The target was ferrihemoglobin reductase from Hexamita inflata.

Target sequence: MDRRMAVRKQMLEEFFKSLEGRNLLTKQQASEIRIKPEEVCKHNNYKDAWFSFRGYVYDVTPYNDFHPGGLGCFAEFFGYDVTNAVMVHRHVNIESYIGKLVIGILDGEPLLPNSKKLQIEKGHL

Starting nanobody, numbered sequentially along the chain rather than by an antibody scheme: QLQLVESGGGLVQAGGSMRLSCAASRNEEIYNVGWHRQAPGKQRELVAKISNGSEIYADSVKGRFTISRDNTKNTVYLQMNSLKVEDTAVYYCAATEKSTFRDYWGQGTQVTVSS

This is the structural model for those sequences.
């Protein structure tokens, strides 16, 4: 394991340890909570960040607080669906970072930021 | 340390209404706040939560229960309408402190719905 991977693994272990005893939902519990995409959109900045990924909604604010900038490549997707963006970044397993932060399931069509809608229409992201 | 004081529980007939209150000692320090419940022999479950203006509800109470927050009184309410016997539980106020993301719980208040 090279040094970059070892540092990342240690940071994730520290983050998960910081979550022990917190009031977090399991994915089973989250499946009983439906959240509209319009509600997700209200949480669109580093200090109040939700996004959807493969049908689940995550509140990633605690991760942003723990490791500022760690989700920087996805920052424009706060408030939106990040599924396609994650799939394009082949080495990112976002659930290894945020998997415990699930808060519900998405009830409706996933939404994208306007800049990424344009890129997708032109065949980019 | 964030402190939560619950009130408003008791006995109510099915179809009735009840309002629970939760007073918080540091309203501006709350990241999210909500209500959980635990019925006899069941696991504690989320009922409703407010996170920066968004209200989320368990499917089982959606349309019947309303969570609200009065920042001038540092108080969170759970308005429970069309109560069912299945809503019988101990209800807990729970909040996440903004600066630490640490969770704090009230002592719980019993709600009993009779048929």
């Amino acid at each position: 394991m090279d040094r970059r991977m070892a540092v990342r693994k240690q940071m994730l272990e520290e983050f998960f340890k910081s979550l022990e005893g917190r009031n977090l939902l399991t994915k089973q519990q989250a499946s009983e909570i439906r959240i509209k995409p319009e509600e997700v959109c209200k949480h669109n900045n580093y200090k109040d960040a939700w996004f959807s990924f493969r049908g689940y909604v995550y509140d990633v604010t605690p991760y942003n607080d723990f490791h500022p900038g760690g989700l920087g490549c996805f920052a424009e997707f706060f408030g939106y669906d990040v599924t396609n963006a994650v799939m394009v970044h082949r080495h990112v397993n976002i659930e290894s970072y945020i998997g415990k932060l699930v808060i519900g399931i998405l009830d409706g069509e996933p939404l994208l930021p306007n800049s990424k809608k344009l890129q997708i229409e032109k065949g980019h992201l | 340390q964030l402190q939560l004081v619950e009130s408003g529980g008791g006995l109510v007939q099915a179809g009735g209404s009840m309002r629970l209150s939760c007073a918080a000692s540091r309203n501006e320090e709350i990241y999210n706040v909500g209500w959980h419940r635990q019925a006899p022999g069941k696991q504690r479950e989320l009922v409703a939560k407010i996170s920066n203006g968004s209200e989320i509800y368990a499917d089982s109470v959606k349309g019947r229960f309303t969570i609200s927050r009065d920042n001038t009184k540092n108080t969170v309410y759970l308005q429970m309408n069309s109560l069912k016997v299945e809503d019988t539980a101990v209800y807990y106020c729970a909040a996440t402190e903004k600066s630490t993301f640490r969770d704090y719980w009230g002592q719980g208040t019993q709600v009993t719905v009779s048929s």

Every structure and change in binding described here came from a model's predictions, not from measurement.

The first mutant, p.Tyr31Gln/p.Phe101Glu, was predicted to be very harmful compared with the starting nanobody, which served as the reference. In the binder's CDR1 loop, Tyr31 had hydrogen-bonded to the target's Asp59 and Thr61, while Phe101 in CDR3 had rested against target Arg22, Thr61, Pro62 and Asp65. With both rings replaced by flexible polar side chains, the model found no convincing way to dock the binder. Either mutation could have been responsible.

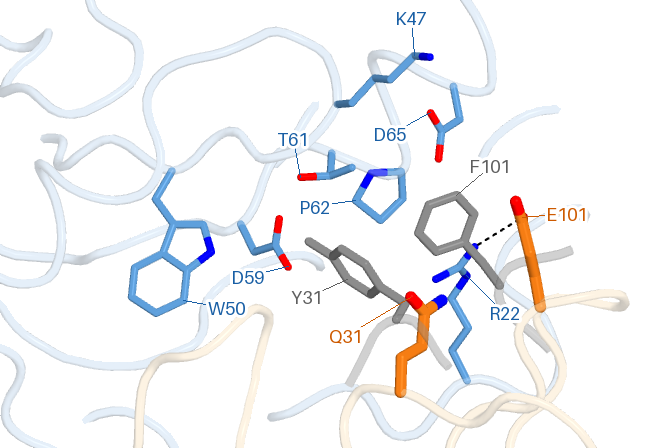
The p.Tyr31Gln/p.Phe101Glu sites, with old side chains in gray, new ones in orange and target residues, including Arg22, Asp59, Thr61 and Asp65, in blue. Only one of the repeated predictions is pictured each time, with dashes for its possible hydrogen bonds; the text goes by what most predictions agree on, which may be fewer bonds.

With p.Phe101Glu alone, computed binding also went down sharply. The glutamate only grazed target Arg22, and the binder's Tyr31 lost its hydrogen bonds to target Asp59 and Thr61. A negative charge near target Asp65 was probably a poor substitute for a broad aromatic face.

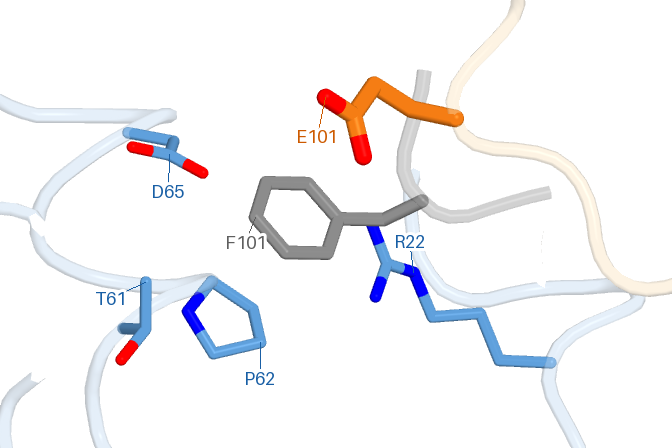
The p.Phe101Glu mutation beside target Arg22, Thr61, Pro62 and Asp65.

In CDR2, p.Ser54Leu made the nanobody far less likely to bind, by the model. Ser54 had hydrogen-bonded to target Glu39 and His43 while sitting against target Trp50. Leucine is larger and has no hydroxyl to make those bonds, which may explain why the mutant could not be placed reliably.

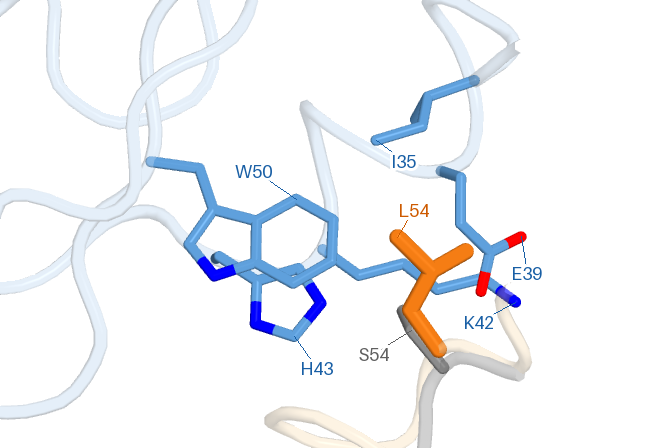
The p.Ser54Leu mutant laid onto the reference pose, near target Glu39, His43 and Trp50.

The pair p.Ile56Thr/p.Thr100Ser was predicted to do serious harm. Ile56 in CDR2 had made hydrophobic contact with target Ile35 and Trp50, and Thr100 in CDR3 had hydrogen-bonded through its backbone to target Arg22. No trustworthy complex emerged. Since serine could in principle keep a backbone bond, the smaller, more polar residue at 56 was the likelier cause, though neither mutation was tested alone.

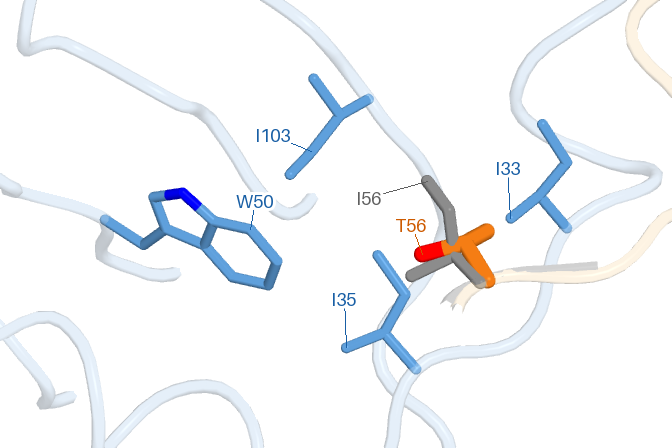
The p.Ile56Thr mutation overlaid on the reference pose, with target Ile33, Ile35, Trp50 and Ile103.

Computed binding fell steeply with p.Asp103Trp in CDR3. The aspartate had accepted a hydrogen bond from the backbone of target Asn23, and the mutant had no dependable docking position. Tryptophan's side chain cannot accept that bond, and its bulk may also have been hard to accommodate.

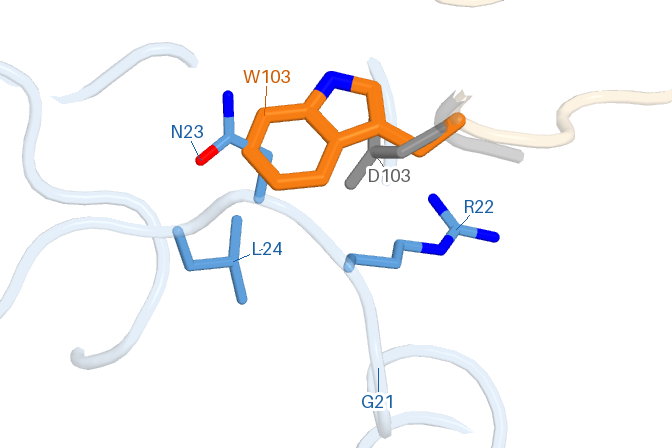
The p.Asp103Trp mutant superimposed on the reference pose, beside target Gly21, Arg22, Asn23 and Leu24.

Back in CDR2, p.Ser54Asn was predicted to be strongly harmful. Asparagine can form hydrogen bonds, yet the model could not settle on a complex that replaced serine's links to target Glu39 and His43. Together with the leucine result, this suggested that the site needed serine's small size or exact geometry, and that polarity alone was not enough.

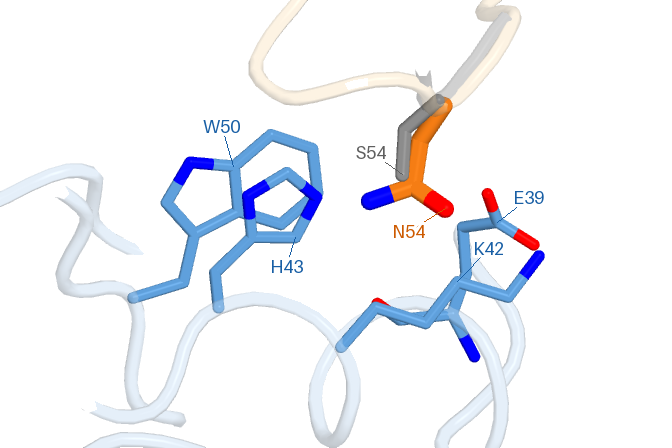
The p.Ser54Asn mutant placed on the reference pose, among target Glu39, Lys42, His43 and Trp50.

With p.Ser51Leu, also in CDR2, computed binding went up. Serine had contacted target Trp50, and leucine kept that contact while reaching target Asp59 as well. The larger nonpolar side chain probably covered more surface beside the tryptophan ring, outweighing the loss of the backbone bond from binder Thr100 to target Arg22. This mutant became the reference.

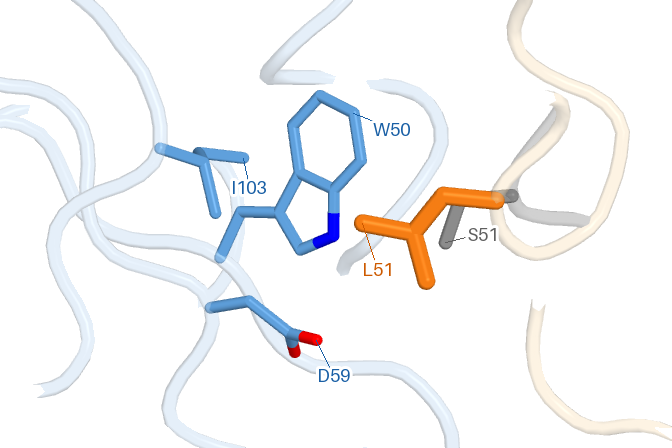
The p.Ser51Leu mutation with target Trp50, Asp59 and Ile103.

Next door, p.Asn52Asp left the nanobody much less likely to bind, by the model. Asn52 had touched and hydrogen-bonded to target Asp48, whereas the mutant gave no credible bound structure. Aspartate has nearly the same shape, but it exchanges a hydrogen bond donor for a negative charge, presumably turning attraction into repulsion.

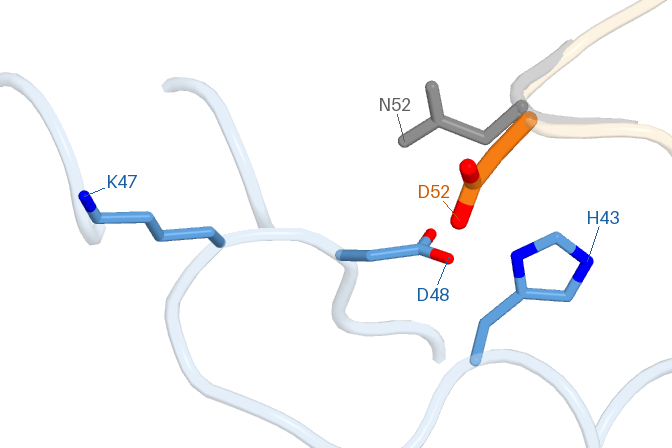
The p.Asn52Asp mutant laid onto the reference pose, near target His43, Lys47 and Asp48.

The double mutant p.Tyr31Trp/p.Phe101Tyr sent computed binding far down. Both positions stayed aromatic, but the complex became too uncertain to read. Tryptophan lacks tyrosine's hydroxyl and may have disrupted the bonds to target Asp59 and Thr61, while position 101 gained a hydroxyl near target Asp65. This mutant alone could not separate the two effects.

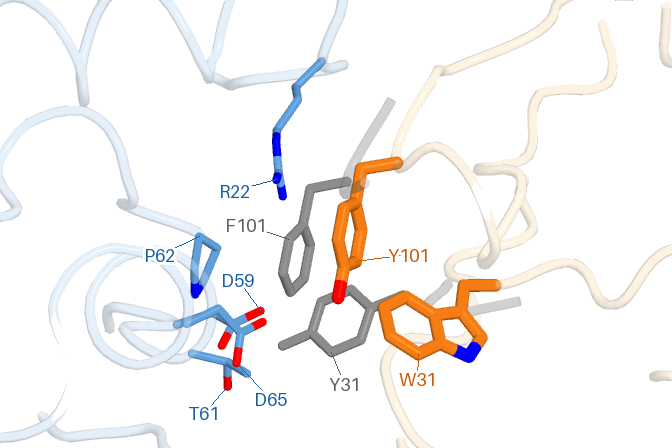
The p.Tyr31Trp/p.Phe101Tyr sites with target Arg22, Asp59, Thr61, Pro62 and Asp65.

The combination p.Ile56Leu/p.Phe101Tyr was predicted to be helpful, and both mutations joined Leu51 in the reference. Tyr101 gave up contact with target Thr61 but stayed against Arg22, Pro62 and Asp65, adding a hydrogen bond to Asp65. Leu56 touched target Ile35 and Trp50, where isoleucine in the previous reference had reached only Trp50. Either gain might have offset a less favorable arrangement between binder Asp59 and the similarly charged target Glu32. The result also pointed to Trp31 as the likelier problem in the preceding mutant.

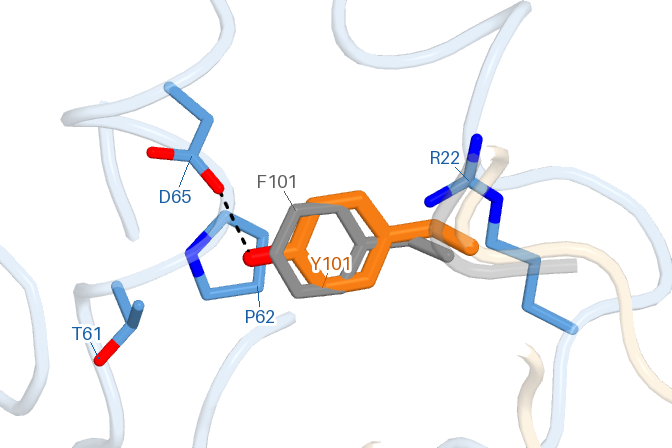
The p.Phe101Tyr mutation alongside target Arg22, Thr61, Pro62 and Asp65.

Two CDR2 mutations, p.Asn52Asp/p.Tyr57Arg, brought a large drop in computed binding. Asp52 still touched target Asp48 but lost the hydrogen bond, and its charge sat close to both Asp48 and Asp59 of the target. Position 57 made only glancing contact before and after. Repulsion at 52 was the simplest explanation, given how that mutation had fared alone.

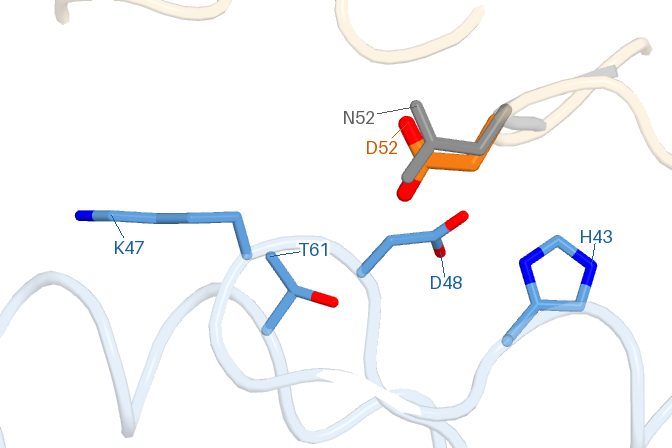
The p.Asn52Asp mutation with target His43, Lys47, Asp48 and Thr61.

By the model, p.Glu97Ser in CDR3 was far less likely to bind. Neither residue had a lasting contact with the target, so direct interactions did not explain the result. Elsewhere, binder Tyr31 lost its bond to target Asp59 and its contact with Thr61, and binder Tyr101 left target Pro62, although binder Asp103 gained a backbone bond to target Gly21. Glu97 may have helped hold the loops in shape.

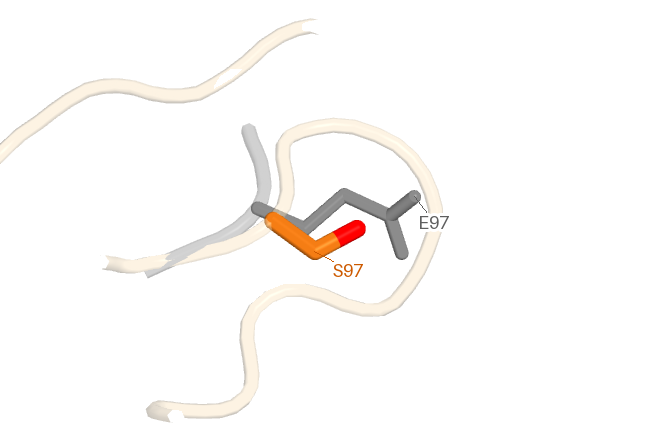
The p.Glu97Ser site, with no target residue close enough to draw.

The mutant p.Asn52Ser/p.Lys98Leu was predicted to be harmful. Ser52 merely brushed target His43 and Asp48, apparently too short to keep asparagine's hydrogen bond. In CDR3, Lys98 had made faint contact with target Lys47 and Asp65, and leucine made none that persisted. The missing bond was a plausible cause, but removing a positive charge could also have contributed.

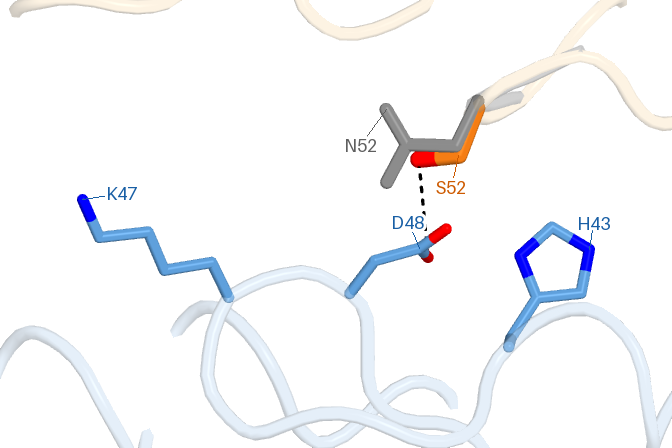
The p.Asn52Ser mutation near target His43, Lys47 and Asp48.

In CDR3, p.Thr100Tyr was predicted to be harmless, leaving computed binding about level. Threonine had only skimmed target Arg22 in this reference, while tyrosine formed a hydrogen bond to it. That bond came from the binder's backbone, so the new ring seemed to add little. The reference kept Thr100.

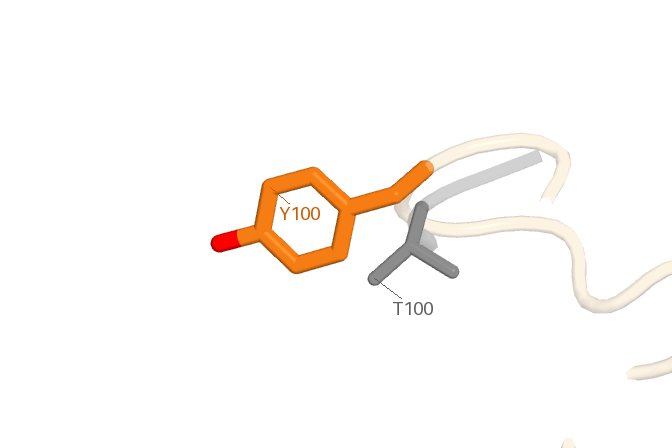
The p.Thr100Tyr site, with no target residue within drawing range.

Computed binding rose with p.Ile30Asp in CDR1, and the mutation was carried into the reference. The contacts did not explain why, as neither side chain engaged the target consistently. Binder Asp59 regained contact with target Glu32, but binder Tyr31 lost its bond to target Asp59 and its contact with Thr61, and binder Leu51 no longer touched target Asp59. An indirect effect on the loop was possible.

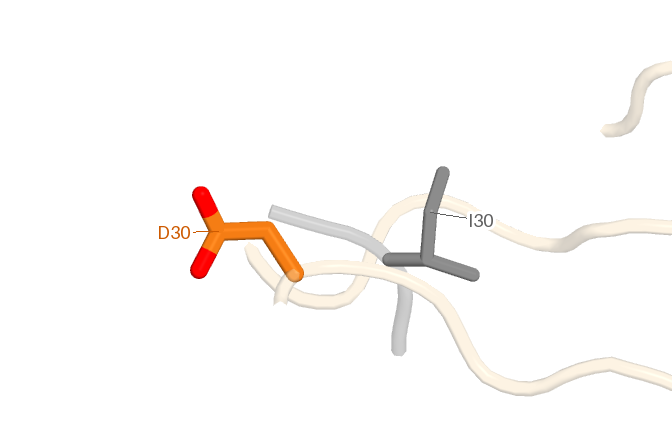
The p.Ile30Asp site, with no target residue near enough to show.

The p.Asn52Tyr mutant was less likely to bind, by the model. Tyrosine lay against target Asp48 but did not reproduce asparagine's hydrogen bond. As with aspartate and serine, the replacement seemed to lack a donor in the position this carboxylate required.

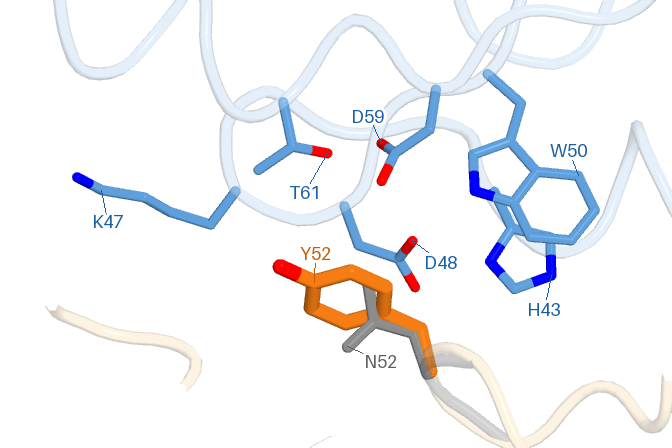
The p.Asn52Tyr mutation among target residues including His43, Asp48, Trp50 and Asp59.

Restoring phenylalanine with p.Tyr101Phe lowered computed binding. The ring kept its contacts with target Arg22, Pro62 and Asp65 and recovered Thr61, but the hydrogen bond to Asp65 disappeared. Because the two residues differ only by a hydroxyl, this comparison supported a contribution from Tyr101 itself, probably through that bond.

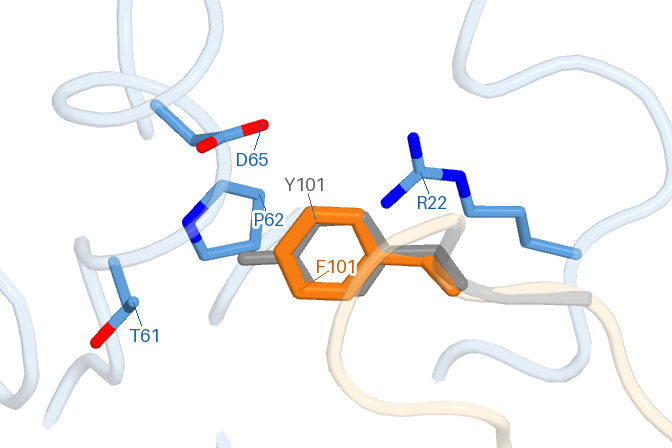
The p.Tyr101Phe mutation beside target Arg22, Thr61, Pro62 and Asp65.

The best design overall was p.Ile30Asp/p.Ser51Leu/p.Ile56Leu/p.Phe101Tyr. It had a confidently modelled interface and was predicted to be far more likely to bind than the starting nanobody.

Final sequence: QLQLVESGGGLVQAGGSMRLSCAASRNEEDYNVGWHRQAPGKQRELVAKILNGSELYADSVKGRFTISRDNTKNTVYLQMNSLKVEDTAVYYCAATEKSTYRDYWGQGTQVTVSS

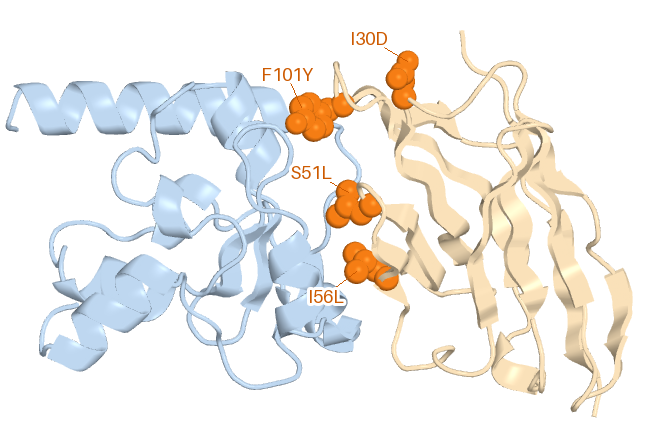
The whole final complex, with the target in pale blue, the binder in pale orange and the side chains that differ from the start as orange spheres.

Against this target, the predictions favored well-placed hydrogen bond donors facing acidic residues: a small serine at binder position 54 for target Glu39 and nearby His43, asparagine at 52 for target Asp48, and tyrosine at 101 for target Asp65, with its ring against Arg22 and Pro62. They also favored hydrophobic side chains in CDR2, with Leu51 against target Trp50 and Ile103 and Leu56 against target Ile35, although Leu56 was never tested alone.

The rest of the modelled interface relied on binder Asp103 and the framework. His36, Asp103 and Trp105 gathered around target Asn23, Leu46 met target Leu25 and Ile33, and binder Asp59 and Lys62 held target Arg34 through a salt bridge and a bond to its backbone. Of these, only Asp103 was varied. Away from direct contact, the model preferred aspartate at 30 and glutamate at 97.

The predictions argued against negative charge at binder positions 52 or 101, larger residues at 54 and tryptophan at 103. More tentatively, since the evidence came from double mutants, they favored keeping Tyr31 and avoiding a polar residue at 56.